Interviewer: How does a small protein cover a surface where greasy helical side chains lie beside loops and polar backbone groups? That is the problem posed by this site on a peptidase M15A C-terminal domain-containing protein.

The target sequence is: MTEIPFFSKTELECKGSGVVKLDPHFAIMLPALRLLWGHPLSPSSVCRTPEHNAKVGGHPRSLHLTENPTHNTKGCAAADIRWRNWDDERKLAFARLAYSLGFSVGLHDGFCHVDWRQSANLEQSCFLYGAWSGSFYTNEVTS

The starting minibinder, 63 residues long, is: MRFFTPDELVELMKEEIKENPEDYAKYSEEFEEMFEEIKKMKIKRGLEAPSSPAAAKLLKLLP

Predicted structure:
């Protein structure tokens, strides 16, 4: 899927290639998250081709990959949502909403990683995604 | 934390659209397609529903 509500091609595309290819379930659930959140979201990363992902040092099995034979996803199933300037109460509210909708949630100081890993037959989780110095922990997101 | 059924998710989204109809009018056809696709999704319920304030708010929207 190449077009979804709320998000422009520029926001979705792989920065190195301009490719947009979304996993069908993720393409449905990401706009649902935005709608229920009720405020604009600013993604810093959505689609990555395998070539661009390797160039930027991304994990070879990343759910951002537009081509992912390891996870057998049908396109990108992840997005990183900028939240550096949000307070921790707002970050927690967003993370809890995403988790309650079925997203896996990765906490990083600069962004919230959300993914639909059910498309890869992986169980939902909340985890630390690099540097995290916020005032809440993963168990507060899932509880 | 409570995981939502497809029907529950669709009802929550419809309530948000009703509260802000001008903001979402341009997506009305896309939303109808999204609702139909969400109803087709098979979401496995392997986790217990959490007892959180967010889940409590969402539970009041259940039929």
């Amino acid at each position: 899927m190449t077009e979804i509500p709320f998000f422009s091609k520029t926001e979705l595309e792989c920065k190195g290639s301009g490719v947009v290819k979304l996993d069908p379930h993720f393409a449905i659930m990401l706009p649902a998250l935005r709608l229920l959140w009720g405020h604009p979201l600013s993604p810093s990363s959505v689609c990555r081709t395998p070539e661009h992902n390797a160039k930027v040092g991304g994990h070879p099995r990343s759910l951002h990959l537009t081509e992912n034979p390891t996870h057998n996803t049908k396109g990108c199933a992840a997005a990183d949502i900028r939240w550096r300037n949000w307070d921790d109460e707002r970050k927690l509210a967003f993370a809890r909403l995403a988790y309650s909708l079925g997203f896996s949630v990765g906490l990083h100081d600069g962004f919230c990683h959300v993914d639909w890993r059910q498309s890869a037959n992986l169980e939902q989780s909340c985890f630390l995604y690099g540097a995290w110095s916020g005032s809440f922990y993963t168990n507060e997101v899932t509880s | 934390m409570r995981f939502f059924t497809p029907d529950e998710l669709v009802e929550l989204m419809k309530e948000e659209i009703k509260e802000n109809p001008e903001d979402y009018a341009k997506y009305s056809e896309e939303f109808e397609e999204m609702f139909e696709e969400i109803k087709k999704m098979k979401i496995k319920r392997g986790l217990e529903a959490p007892s959180s304030p967010a889940a409590a708010k969402l539970l009041k929207l259940l039929p």

Designer: The binder's first helix meets target Ala32, Leu35 and Leu36, while its second runs from target Pro5 and Phe6 to Ile28. Every structure and outcome in this ranked series of variants is a computer prediction, untested by experiment.

Interviewer: What happens with binder Phe3 to Asn, in the opening loop?

Designer: Predicted binding is reduced. Phe3 has no stable partner in the starting design, and Asn only grazes target Ser100 as the binder shifts. The contacts do not explain the loss, and Phe stays.

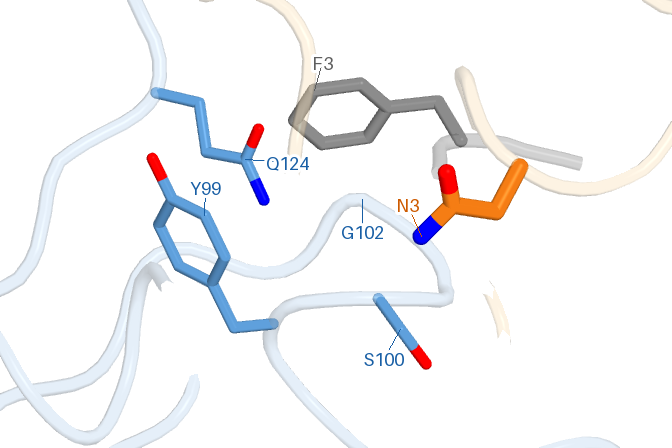
Binder Phe3 to Asn near target Tyr99 and Ser100, with the old side chain gray, the new one orange and target residues blue. Throughout, dashed lines are the polar contacts of just the one model drawn; the discussion ignores those that don't recur across predictions.

Interviewer: And Phe4 to His, Glu30 to Arg and Phe31 to Val together?

Designer: That variant greatly underperforms the start in silico. In the second helix, Glu30 rests against target Pro5, and Phe31 against Pro5, Phe6 and Leu35. The variant cannot be placed reliably. Losing the large ring may matter, but the three effects are inseparable.

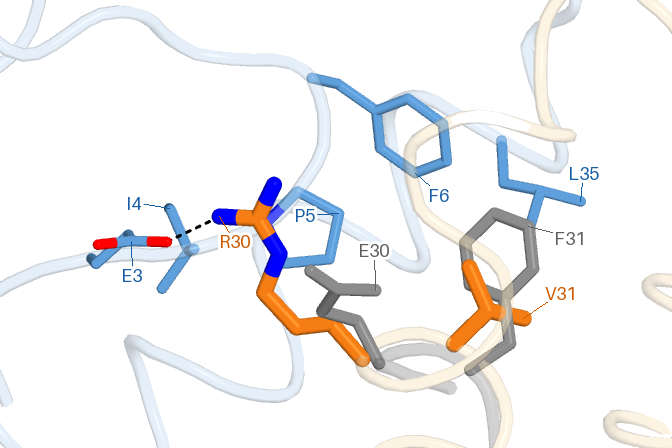
Binder Glu30 to Arg and Phe31 to Val, with target Pro5, Phe6 and Leu35.

Interviewer: What about Glu37 to Gln, in the second helix?

Designer: Predicted binding is greatly improved, making this the best design so far. Both side chains lie against target Ile28, so a neutral amide plausibly suits that hydrophobic neighbor better than a charge. The binder shifts: Phe3 gains target Ser100 and Met34 gains Ile28, while Phe31 leaves Pro5.

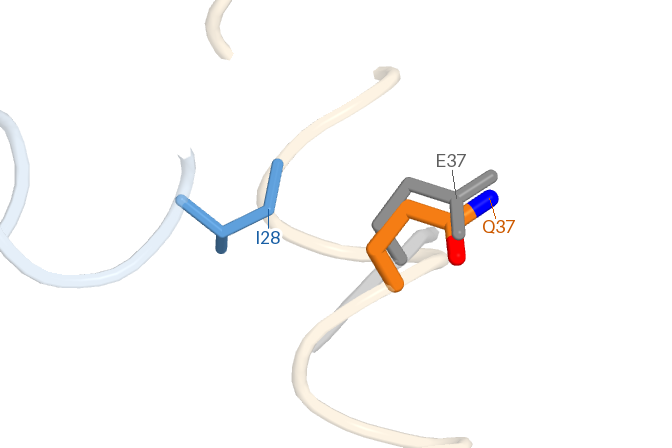
Binder Glu37 to Gln, with target Ile28.

Interviewer: Keeping Gln37, how do Phe3 to Lys, Glu16 to Leu and Gly46 to Pro fare?

Designer: The step is computed to be unfavorable. Leu16 reaches target Leu36 as well as Leu35, but Lys3 gives up the ring's packing against target Tyr99 and Ser100. Proline, which lacks a backbone NH, loses glycine's hydrogen bond to target Gln124. Binder Met1 also loses contacts, so losses in the loops may outweigh the added packing.

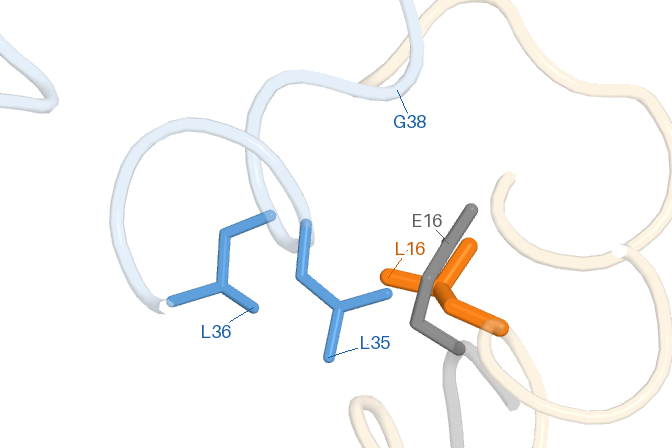
Binder Glu16 to Leu, with target Leu35 and Leu36.

Interviewer: What of Lys42 to Asn, Lys44 to Asn and Leu61 to Tyr?

Designer: They underperform in silico. In the loop after the second helix, the backbone hydrogen bond from Lys44 to target Gln118 disappears, and the binder sits differently. Neither Asn holds a contact, nor does Tyr61 in the third helix.

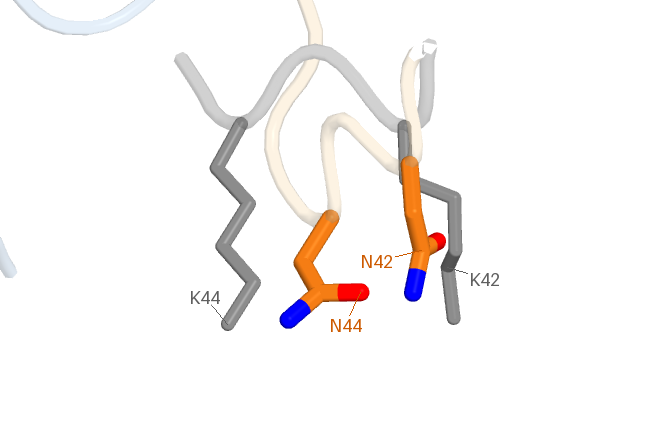
Binder Lys42 to Asn and Lys44 to Asn, with the old binder superimposed on the new pose.

Interviewer: Suppose the mutations are Met13 to Trp, Glu16 to Tyr and Arg45 to Asn.

Designer: Predicted binding is sharply reduced. Met13, in the first helix, spans target Ala32, Leu35 and Leu36, whereas Trp meets Pro31 and Ala32 in a different binding arrangement. Perhaps the ring is too bulky. Tyr16 also loses target Leu35, and Asn45 loses a hydrogen bond to the target's Ser100 backbone.

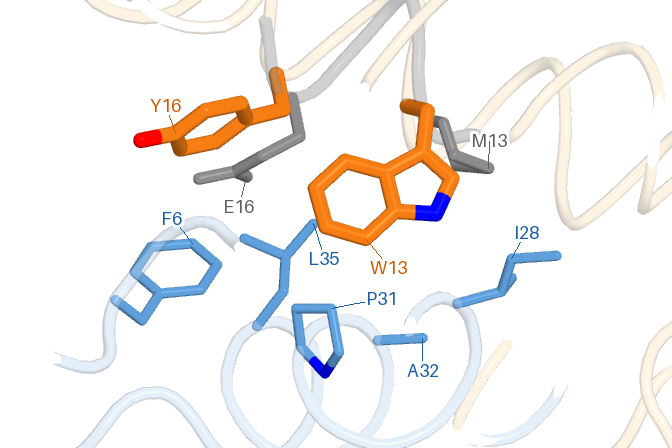
Binder Met13 to Trp and Glu16 to Tyr near target Pro31, Ala32 and Leu35, with the old binder superimposed on the new pose.

Interviewer: And Arg2 to Tyr, Leu12 to Ile and Met41 to Thr?

Designer: These are computed to be strongly unfavorable, and no trustworthy complex emerges. Arg2 and Leu12 only skim the target, but Met41 reaches its His25, Met29 and Trp116. Short, polar threonine may be unable to cover that patch.

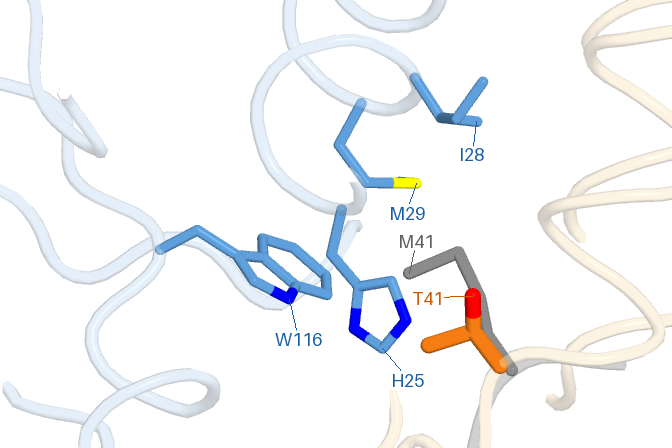
Binder Met41 to Thr, overlaid on the earlier pose, with target His25, Met29 and Trp116.

Interviewer: How about Leu9 to Ile, Asp23 to Val and Leu47 to Lys?

Designer: This variant outperforms the best design so far in silico, and all three mutations carry forward. In the first helix, Ile9 settles against target Leu101, which Leu only brushed. Lys47 makes a backbone hydrogen bond to target Tyr99, while Val23 has no regular partner. Binder Phe4 gains a backbone bond with target Ser100 and Leu12 firms up against Leu36, although Met1 and Met41 lose some packing. No single mutation can take the credit.

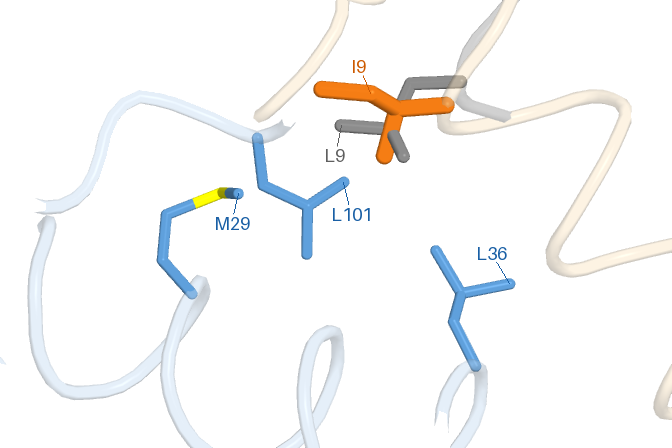
Binder Leu9 to Ile, with target Met29, Leu36 and Leu101.

Interviewer: From there, what do Leu12 to Ile, Ala49 to Gly and Pro53 to Tyr do?

Designer: They greatly reduce predicted binding. Leu12's packing against target Leu36 becomes a glancing touch, and the binder docks differently. Positions 49 and 53 hold no contact before or after, so any effect there may come through the binder's own shape.

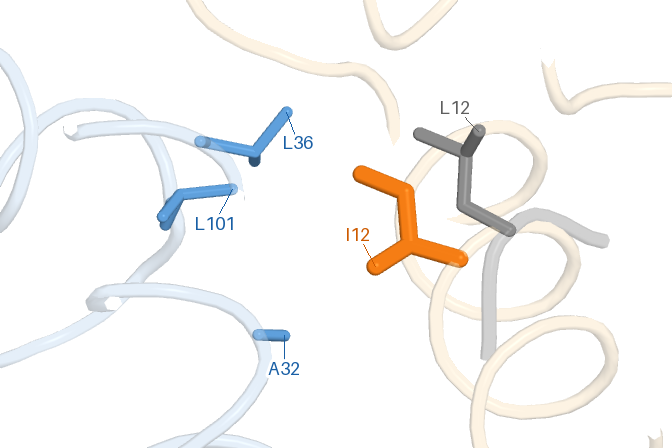
Binder Leu12 to Ile near target Ala32, Leu36 and Leu101, with the old binder superimposed on the new pose.

Interviewer: And Phe31 to Trp, Arg45 to Gln and Pro53 to Glu?

Designer: The combination underperforms by a wide margin in silico. Trp31 keeps target Phe6 and Leu35 and adds Pro5, yet binder Met34 loses target Ala32, and Gly46 loses its bond to Gln124. Gln45 gives up a faint touch on that same target residue. More local packing does not guarantee a better interface.

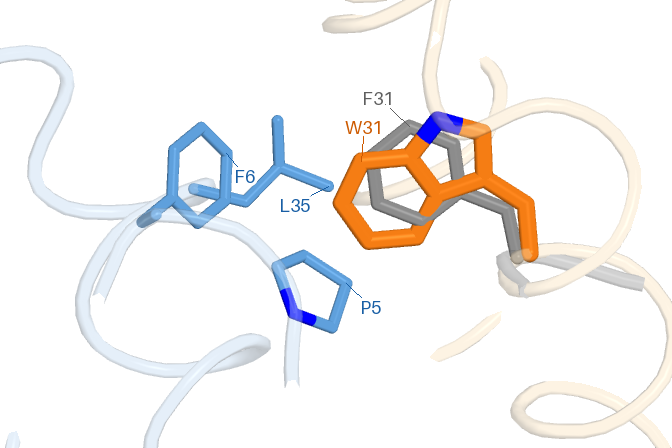
Binder Phe31 to Trp, with target Pro5, Phe6 and Leu35.

Interviewer: What does Ile17 to Lys, in the first helix, do alone?

Designer: It is computed to be unfavorable. Ile17 leans on target Leu35, and Lys finds no lasting contact. The charged side chain probably prefers water, leaving that leucine less covered.

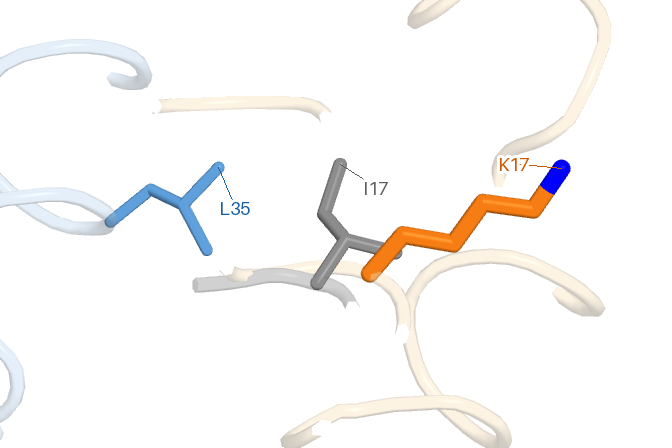
Binder Ile17 to Lys, with target Leu35.

Interviewer: What about Met13 to Tyr, Tyr27 to Val and Pro50 to Ser?

Designer: Predicted binding is much reduced, and the binder's placement becomes uncertain. Besides replacing Met13, this removes Tyr27, which lies against target Pro5 and Phe6 and hydrogen-bonds to the Phe6 backbone. Valine has neither ring nor hydroxyl, so both helices may lose their hold.

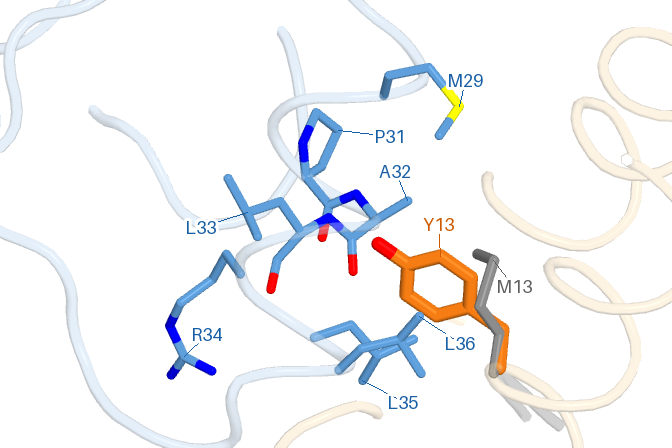
Binder Met13 to Tyr, overlaid on the earlier pose, with target Ala32, Leu35 and Leu36.

Interviewer: And Glu16 to Leu, Phe31 to Leu and Gly46 to Pro?

Designer: This step is computed to be highly unfavorable, with no dependable arrangement. Glu16 and Phe31 both cover target Leu35, and Gly46 bonds to Gln124. Leu16 and Pro46 appeared earlier in a milder loss, which casts suspicion on Leu31, though the backgrounds differ.

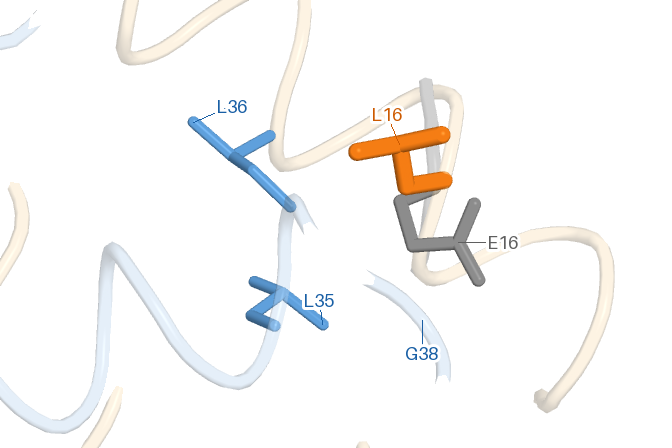
Binder Glu16 to Leu, overlaid on the earlier pose, with target Leu35 and Leu36.

Interviewer: How do Phe3 to Leu, Tyr27 to Arg and Lys57 to Arg compare?

Designer: They underperform in silico. Leu3 preserves the packing against target Tyr99 and Ser100, and position 57 stays unengaged. Arg27, however, only brushes target Pro5 and Phe6, and binder Phe31 and Met34 lose some packing. The tyrosine may help seat the second helix.

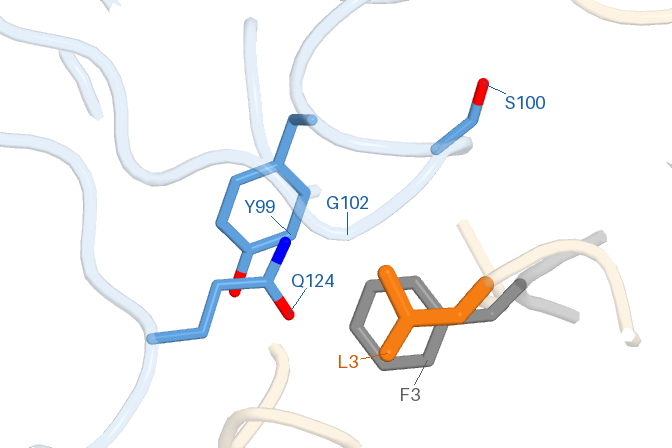
Binder Phe3 to Leu, with target Tyr99 and Ser100.

Interviewer: What comes of Leu12 to Lys, Ile43 to Trp and Glu48 to Arg?

Designer: Predicted binding is essentially unchanged, so none is kept. Lys12 still lies against target Leu36, presumably through its hydrocarbon stem. Trp43 keeps target Trp116 and adds Met29, while Arg48 meets target Tyr99 and bonds to the backbone of Thr142 and Ser143. The binder shifts and its Met41 trades target Ile28 for Trp116, but why the additions bring no benefit is unclear.

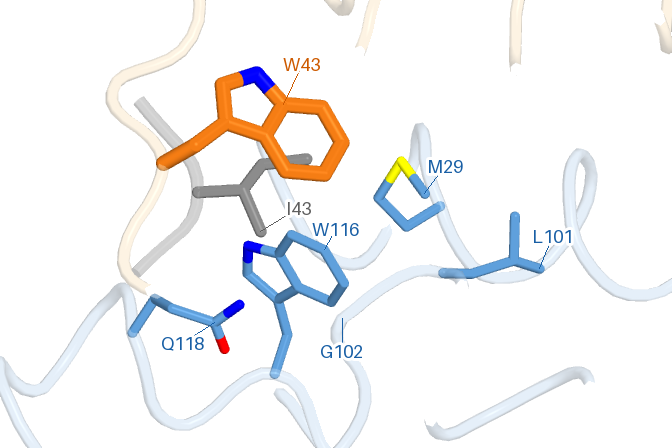
Binder Ile43 to Trp, with target Met29 and Trp116.

Interviewer: And Tyr27 to Phe, Ile43 to Lys and Pro50 to Ala?

Designer: Here predicted binding is reduced. Without the hydroxyl, Phe27 keeps target Pro5 but loses both packing and hydrogen bond at Phe6. Lys43 leaves target Trp116, and the loop's backbone bonds to Gln118 and Gln124 vanish. Either region could be responsible.

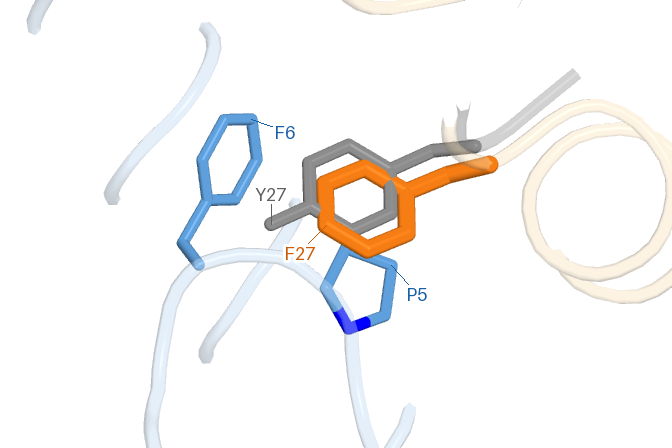
Binder Tyr27 to Phe, with target Pro5 and Phe6.

Interviewer: What about Phe3 to Trp, Tyr27 to Gln and Ile38 to Arg?

Designer: The variant underperforms heavily in silico and has no credible placement. It alters Phe3, removes the Tyr27 ring and puts a charge where Ile38 covers target Ile28 and Met29, probably a poor match for those nonpolar residues.

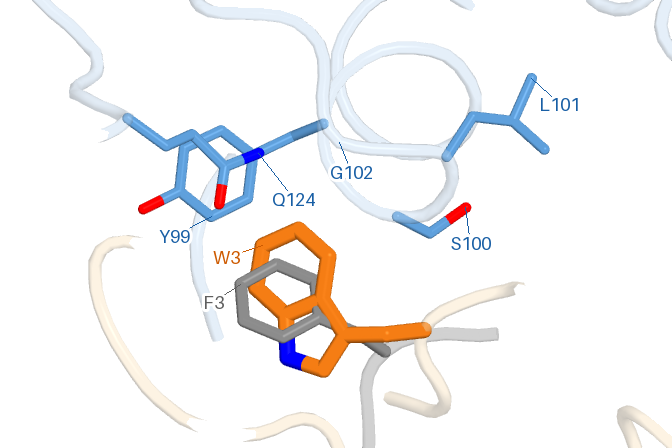
Binder Phe3 to Trp, with target Tyr99, Ser100 and Leu101.

Interviewer: And Ile17 to Leu, Glu48 to Lys and Pro63 to Arg?

Designer: Predicted binding is improved, and all three are kept. Leu17 maintains the hydrophobic contact with target Leu35, Lys48 grazes target Thr142 as Glu did, and position 63 stays unengaged. Binder Met1 regains target Tyr99, but these small differences do not clearly explain the gain.

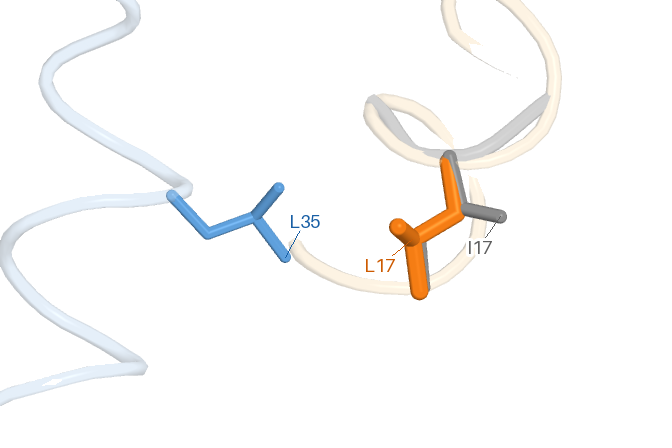
Binder Ile17 to Leu, with target Leu35.

Interviewer: Which design ranks highest overall?

Designer: The one carrying Ile9, Leu17, Val23, Gln37, Lys47, Lys48 and Arg63. It far outperforms the start in silico, with a confidently predicted interface.

Its sequence is: MRFFTPDEIVELMKEELKENPEVYAKYSEEFEEMFEQIKKMKIKRGKKAPSSPAAAKLLKLLR

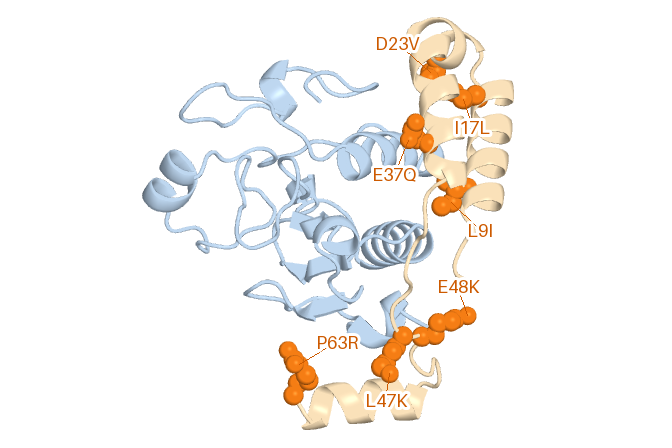
The final complex, with the target pale blue, the binder pale orange and side chains that differ from the start as orange spheres.

Interviewer: So what does this target want from a binder?

Designer: The predictions favor nonpolar cover for its hydrophobic helical surface. That means flexible Met13 over target Ala32, Leu35 and Leu36, Leu or Ile at binder position 17 against Leu35, and Ile9 against Leu101. Binder Met34, Ile38 and Met41 gather around target Ile28, where neutral Gln37 is strongly preferred to Glu. Beside target Pro5 and Phe6, the favored pair is Tyr27, with its hydroxyl, and Phe31.

In the binder's loops, they favor Met1, Phe3 and Phe4 around target Tyr99 and Ser100, a hydrophobic residue 43 against target Trp116, and a backbone able to bond to target Gln118, Gln124 and Tyr99.

They disfavor Asn at binder position 3 and Lys at 17. With less certainty, since these mutations come in groups, they also disfavor aromatic rings at 13, Ile at 12, replacements for Tyr27 or Phe31, charges at 38 or 43, Thr at 41 and Pro at 46.